# A nanobody against a PadR family transcriptional regulator

The starting nanobody covered a mostly helical surface of its target, a PadR family transcriptional regulator. Tyrosines, a proline and a leucine formed a greasy patch there, with arginines nearby and a tryptophan on an adjoining strand.

Target sequence: MAKSTTLLQGTLDLLILHSLGRGPLHGYAIAQTIHLLSDEVLTVEEGSLYPALYRLELDGALSSSWGLSENNRKAKYYEITRRGRKLIADQHQAWDRLSAAVDRVLARQPQ

Starting nanobody: QVQLVESGGGLVQAGGSLRLSCAASGRIDSNGALGWFRQAPGKERESVAAIFLSDGSPHYADSVKGRFTISRDNSKNTVYLQMNSLKPEDTAVYYCAAIFFGSGGPGGLTEYWGQGTQVTVSS

The predicted pose of the binder on its target:
């Protein structure tokens, strides 16, 4: 089993928003999606996930509604809003610039 | 069980202030949040502000940032919403909510709601 990796503050928000790009998911499914898409490198714990979901909902990036899970149990589903889609686009672009900058530093020799 | 009782609503002129209170009784889990939601006539209920219980951090909806302040009196399990520079658009029923994370409830959350208090801002 791959060892979990600690996420930097703010990175979880981007991953949550991205995982919802194909429609609403309940919290466990969001965590599962992040885990699978990262080739099982990232494990999002409930203690980090649900506070982030509520904060993103408060910020207007998510909305929620009640539905049935795969096990026919009541579950709270989260759906990305128009504001959330704009936020993901802005954050993804910023991440691309940051990651490219870090890669250039690591590829170059100090003077 | 958690019971929530709101107070402090009323009628106020635009530009004025109100302070809402929410007295929480019962078992308060540190892995949760206490917050305020509002619902205007004909609109969906929306989040306003919350305090996360693990670290005391406040969070605000963009529409109220800089005008509203959420605070908590831990000794009395009371949460306050100071609402300044009120606008007619702030008119709504304001609900106090307690949300506990990882509690084994449906969707990994357990939610408790107050009955609501009316805030009316006249122009």
């Amino acid at each position: 089993m791959a060892k979990s990796t600690t996420l930097l503050q703010g990175t979880l928000d981007l991953l949550i928003l991205h995982s919802l790009g194909r429609g609403p998911l309940h919290g466990y499914a969001i965590a599962q999606t992040i885990h699978l898409l990262s080739d099982e490198v990232l494990t999002v714990e409930e203690g980090s996930l649900y506070p982030a979901l509520y904060r993103l909902e408060l910020d207007g990036a998510l909305s929620s509604s009640w539905g049935l899970s795969e096990n026919n149990r009541k579950a709270k589903y989260y759906e990305i809003t128009r504001r959330g889609r704009k936020l993901i686009a802005d954050q993804h672009q910023a991440w691309d610039r940051l990651s490219a900058a870090v890669d250039r530093v690591l590829a170059r020799q100090p003077q | 069980q958690v019971q929530l009782v709101e107070s402090g609503g009323g009628l106020v002129q635009a530009g004025g202030s109100l302070r809402l209170s929410c007295a929480a009784s019962g078992r308060i889990d540190s892995n949760g949040a206490l917050g305020w939601f509002r619902q205007a006539p004909g609109k969906e209920r929306e989040s306003v502000a919350a305090i996360f219980l693990s670290d005391g951090s406040p969070h605000y909806a963009d529409s109220v940032k800089g005008r509203f302040t959420i605070s908590r009196d831990n000794s009395k399990n009371t949460v306050y919403l100071q609402m300044n520079s009120l606008k007619p658009e702030d008119t709504a029923v304001y609900y106090c909510a307690a949300i506990f994370f990882g509690s084994g409830g449906p969707g990994g959350l357990t939610e408790y709601w107050g009955q609501g208090t009316q805030v009316t801002v006249s122009s």

All structures and binding outcomes here were computed, and none was measured. Numbering is sequential along each chain rather than by an antibody scheme, and residues belong to the binder unless marked as the target's.

## CDR2 and CDR3 over the helical patch

Step 1. Versus the starting design, the F52→V/G108→Q variant was predicted to be the weaker binder. F52 in CDR2 had rested against target P51, Y54 and R55, while G108 in CDR3 had grazed target Y50. The variant could not be placed reliably. Valine may have covered too little of the patch, though either substitution could have been responsible.

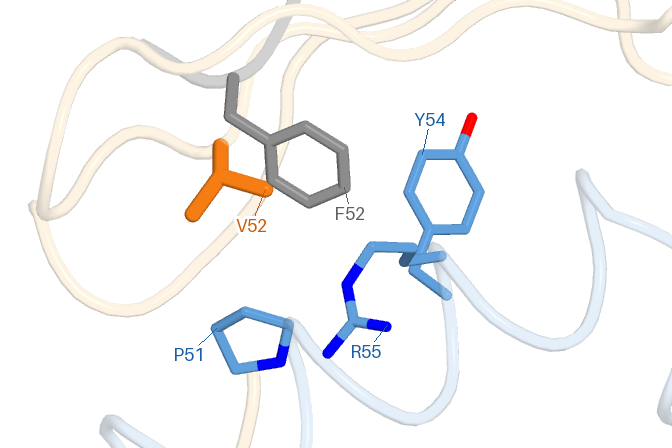
F52→V beside target P51, Y54 and R55, with the old side chain gray, the new one orange and target residues blue. Dashes in these pictures mark polar contacts in a single prediction; the text counts only contacts that most of the models share.

Step 2. F52→G/F101→Y produced weaker predicted binding. F101 in CDR3 had lain against target Y50, P51 and Y54, sharing the patch with F52. One ring was removed, the other gained a hydroxyl, and no dependable pose emerged to separate their effects.

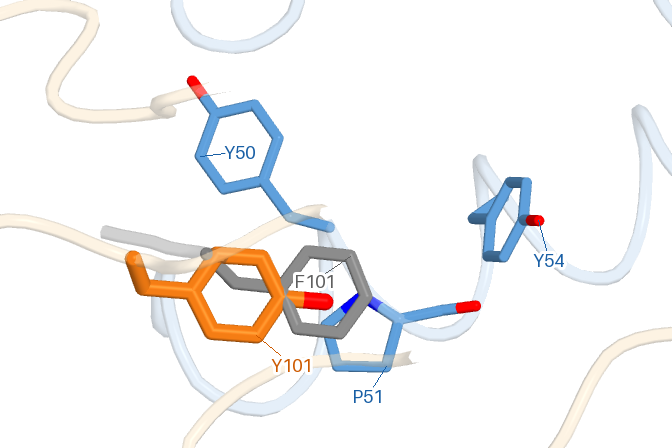
F101→Y laid onto the earlier pose, with target Y50, P51 and Y54.

Step 3. With F52→I/G102→A/G107→D/G108→D in place, the modelled binder underperformed the working design. The CDR3 glycines had only brushed the target, G102 at target E46 and the others around target Y50. The new placement was uncertain, leaving the lost ring and the adjacent carboxylates as plausible costs.

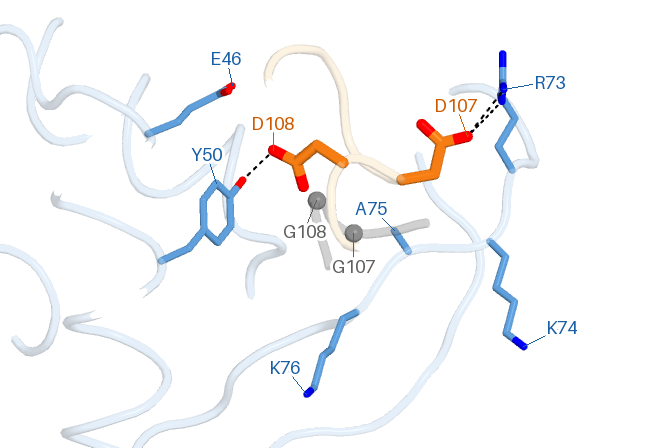
G107→D/G108→D near target Y50, K74 and K76.

Step 4. With G107→F/L109→E, the complex was expected to be about as stable as before. Position 109 traded packing on target Y50 for packing and a salt bridge with target K76, while F107 merely skimmed target Y50. The pose shifted and A50 left target Y54, so gains and losses may have cancelled. Neither substitution was kept.

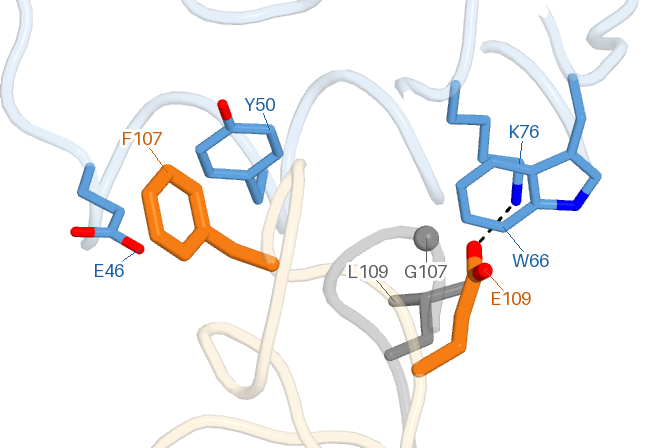
G107→F/L109→E with target Y50, W66 and K76, the old binder laid onto the new pose.

Step 5. The binder with F101→H/G107→K was a weaker predicted hit than the working design. It had no settled pose. Histidine offered the greasy patch a more polar ring, and lysine may have been repelled by target K76, which G107 had lightly touched.

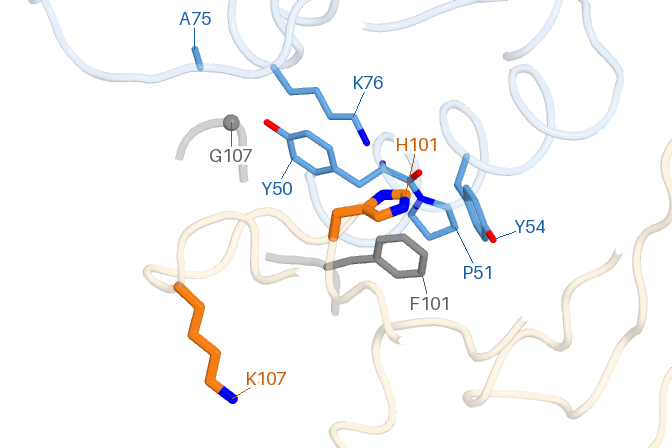
F101→H/G107→K laid onto the earlier pose, with target Y50, Y54 and K76.

Step 6. Against the working design, I99→F/F101→M/G102→R/E111→M was computed to bind more weakly. I99 and F101 had both pressed on target Y54, whereas E111 had no steady partner. Reshaping that packing may have hurt, but no reliable structure was available to show it.

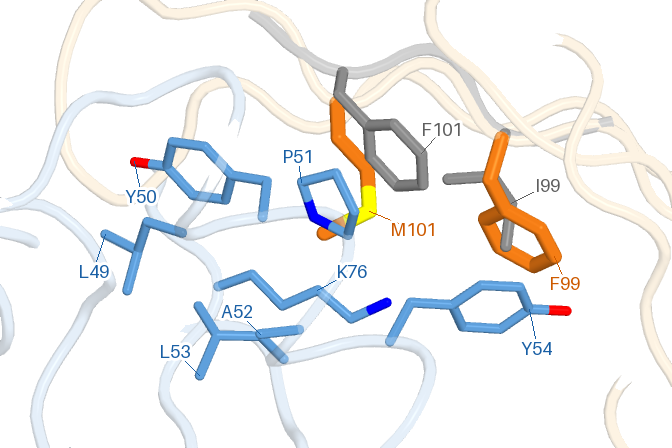
I99→F/F101→M laid onto the earlier pose, with target Y50, P51 and Y54.

Step 7. F101→N/G107→K gave weaker modelled binding. The variant's position was unresolved. As in step 5, a polar replacement for F101 arrived together with K107, so poorer packing could not be told apart from unfavorable charge.

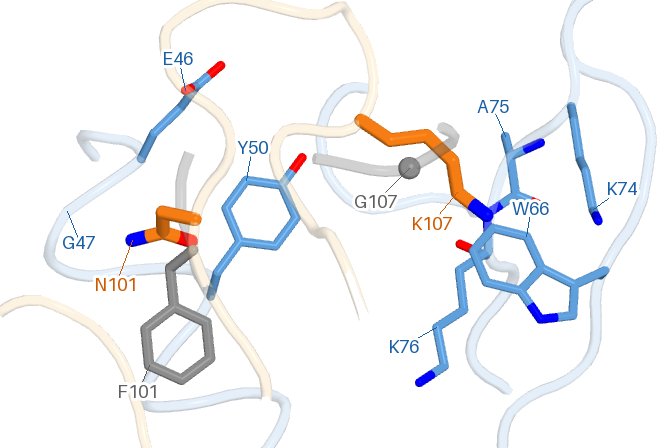
F101→N/G107→K laid onto the earlier pose, with target Y50, K74 and K76.

Step 8. Carrying A33→L/F52→E/H59→F/L109→S, the binder was predicted to fall short of the working design. A33 in CDR1 had met target Y54, H59 in CDR2 had met target R55 and L58, and L109 had met target Y50. No trustworthy pose remained. Replacing the F52 ring with a charge was one possible cause, and the starting sequence remained the working design.

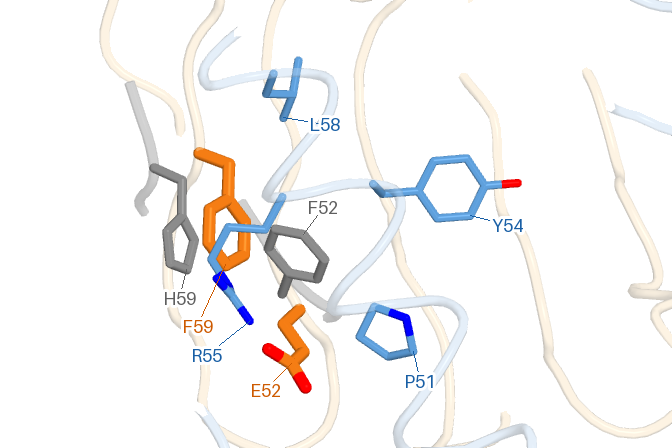
F52→E/H59→F with target P51, Y54, R55 and L58.

## CDR3 between the helices and strands

Step 9. Once the binder acquired G105→E/P106→Y, the complex was predicted to be more stable. P106 had sat on target W66, whereas Y106 reached target H26, Y28, S69 and A75 and hydrogen-bonded to target N71. E105 only grazed target R73. The G107 backbone gained a hydrogen bond to target Y78 and H59 met target D59, although F37 and A50 left target Y54 and F52 left target P51. Tyrosine's reach and hydroxyl offered a plausible explanation, but its effect was not isolated. Both substitutions were carried forward.

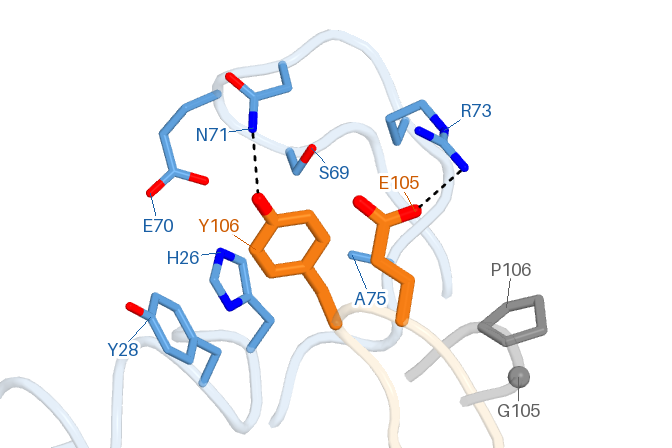
G105→E/P106→Y with target H26, Y28, N71 and R73, the old binder laid onto the new pose.

Step 10. The binder with L109→P was a stronger computed hit than the working design. Leucine had by then moved against target K76, and proline packed on target Y50 instead. F37 and A50 regained target Y54 and F52 regained target P51, while H59 lost target L58 and D59. Proline's restricted backbone may have shaped CDR3 so that the binder could settle back onto the helical patch. It was kept.

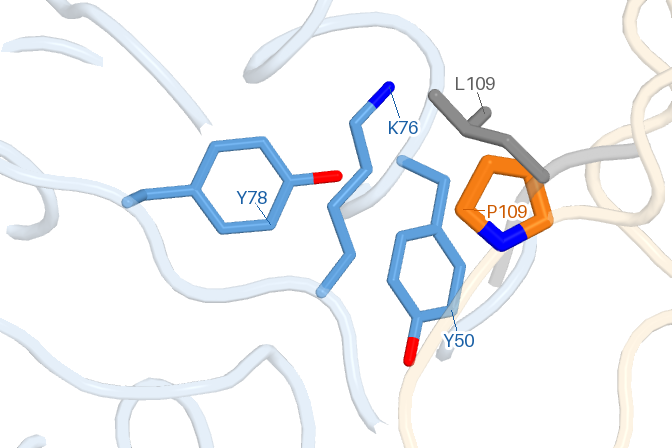
L109→P with target Y50, K76 and Y78.

## Side chains around target Y54

Step 11. Versus the working design, A33→Y/F101→I was predicted to be a far weaker binder. Both original residues had touched target Y54, and the variant found no convincing pose. Tyrosine may have crowded a space suited to alanine, while branched isoleucine lacked the flat face of F101.

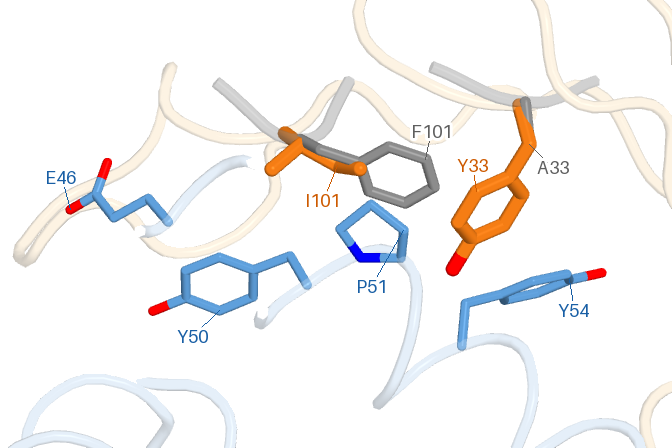
A33→Y/F101→I with target Y50, P51 and Y54.

Step 12. F101→T alone produced weaker computed binding. Threonine kept target P51 and reached target E46 and G47, but lost target Y50 and Y54. Elsewhere, H59 replaced S47 against target L58. This isolated the value of F101, which probably lay in packing its ring against the target tyrosines, and phenylalanine stayed.

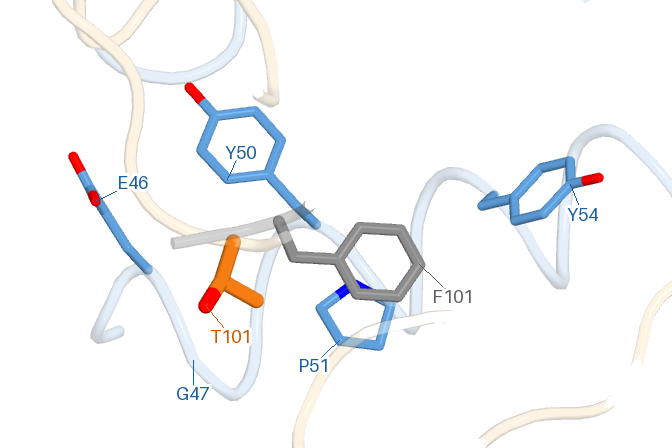
F101→T with target E46, G47, Y50, P51 and Y54.

## CDR3 along the strands and the rim

Step 13. With D29→Y/G102→A/G107→E/T110→I in place, the binder was predicted to outbind the working design. G107 had shared a backbone hydrogen bond with target K76. E107 retained it, paired with the backbone of target K74, packed against target H26, Y28 and A75, and hydrogen-bonded to target Y50 and the target Y28 backbone. Target Y28 lay near the start of a helix, where exposed amides often suit a carboxylate.

S103 also gained hydrogen bonds to target E46 and Y50, and Y106 met target K74. A102 only brushed target E46 and Y50, and Y29 and I110 had no steady partners. The contacts pointed toward E107, but no variant isolated it, and all four substitutions went forward.

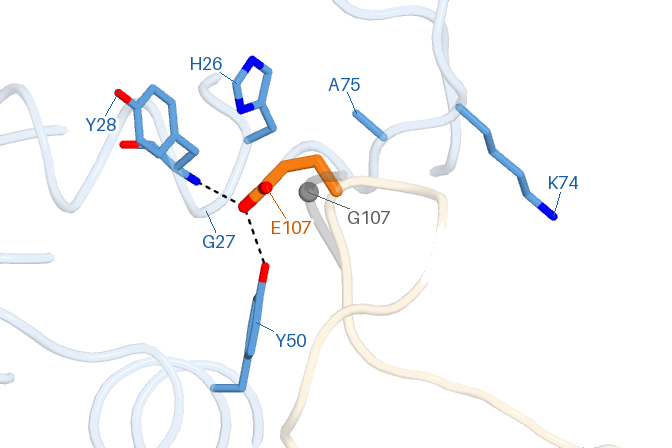
G107→E with target H26, Y28, Y50, K74 and A75.

Step 14. With F52→W/P109→F, the complex was expected to be far less stable. F52 had fitted against target P51, Y54 and R55, and P109 against target Y50 and K76. The variant could not be positioned with confidence. Larger rings may have overfilled these sites, or the loop may have needed proline's constraint.

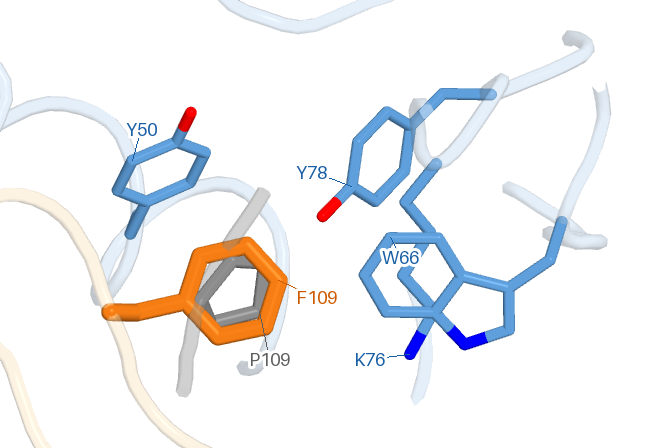
P109→F laid onto the earlier pose, with target Y50, W66, K76 and Y78.

Step 15. The binder with the reversion Y106→P was a weaker predicted hit. In the working design, Y106 had lain against target W66 and K74, whereas proline only skimmed target H26, Y28 and K74. S103 lost hydrogen bonds to target E46 and Y50, and E107 lost its packing on target Y28. A new salt bridge from E105 to target R73 apparently did not compensate. Tyrosine seemed to support the surrounding loop and was retained.

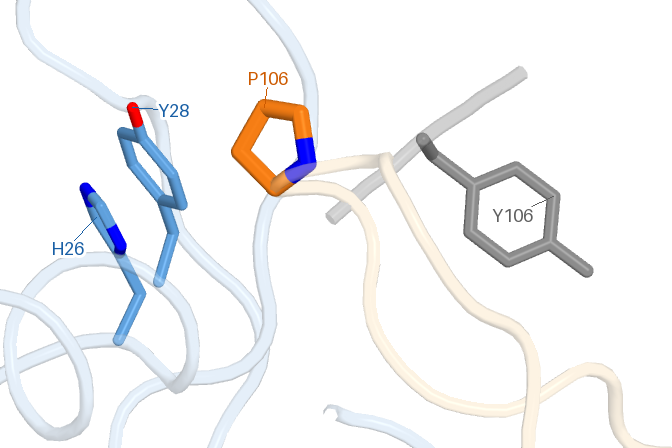
Y106→P with target H26 and Y28, the old binder laid onto the new pose.

Step 16. Relative to the working design, F101→Y/G108→W was computed to bind far more weakly. The G108 backbone had hydrogen-bonded to target Y50, which F101 also touched. No reliable pose was found. Tryptophan's bulk could have disrupted that close approach, and the added hydroxyl at 101 could have been costly to bury.

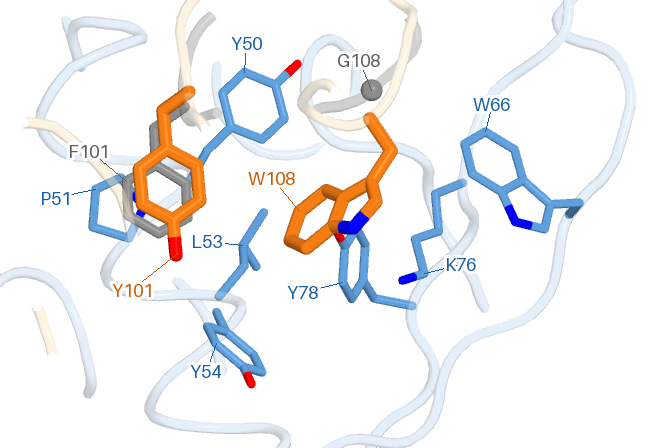
F101→Y/G108→W with target Y50, P51, Y54 and W66.

Step 17. Y106→Q/E111→N yielded weaker predicted binding. Glutamine still lay against target W66 and K74. E111, however, had by then formed a salt bridge with target K76 along with packing and a hydrogen bond at target W66, and the shorter, neutral asparagine kept none of these. A33 also left target Y54, and S47 exchanged target L58 for a hydrogen bond to target Y54. Losing the glutamate was a plausible cost, though the substitutions were not tested apart.

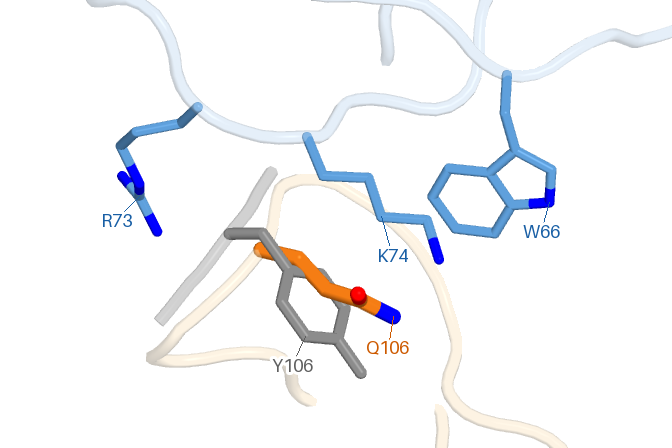
Y106→Q with target W66, R73 and K74.

Step 18. With P58→R/A102→R in place, the modelled binder outperformed the working design. Position 58 in CDR2 had no steady target contact before or after, and R102 grazed target E46 and Y50 just as alanine had. N31 in CDR1 gained a hydrogen bond to the target G47 backbone, but the arginines' own contacts did not explain the result. Both were kept.

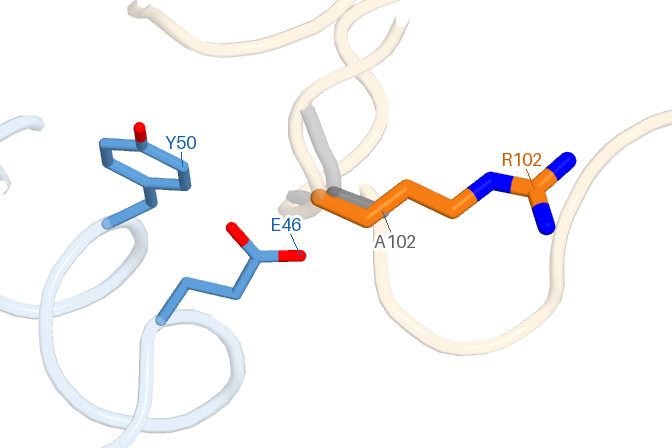
A102→R with target E46 and Y50.

## The whole interface

The best design was the product of step 18, predicted to bind far better than the start. It carried D29→Y/P58→R/G102→R/G105→E/P106→Y/G107→E/L109→P/T110→I.

Final nanobody: QVQLVESGGGLVQAGGSLRLSCAASGRIYSNGALGWFRQAPGKERESVAAIFLSDGSRHYADSVKGRFTISRDNSKNTVYLQMNSLKPEDTAVYYCAAIFFRSGEYEGPIEYWGQGTQVTVSS

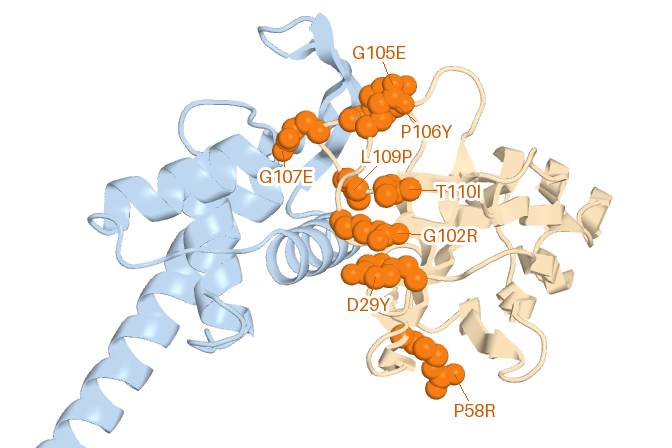
The final complex, with the target pale blue, the binder pale orange and side chains that differ from the start as orange spheres.

On the helical patch, the predictions favored phenylalanines at 52 and 101 over target P51 and Y54, with A33, F37, A50 and I99 completing the nonpolar surround of that tyrosine. Along the strands, they favored tyrosine at 106 against target W66 and K74, and proline at 109 against target Y50 and K76. With less direct evidence, they also favored glutamate at 107 reaching the target Y28 backbone, glycine at 108 beside target Y50, and glutamate at 111 paired with target K76.

The changes to avoid were replacing either phenylalanine, enlarging A33 or G108, and placing lysine at 107. Every variant with one of these was predicted to bind less well, although among them only F101→T was tested alone.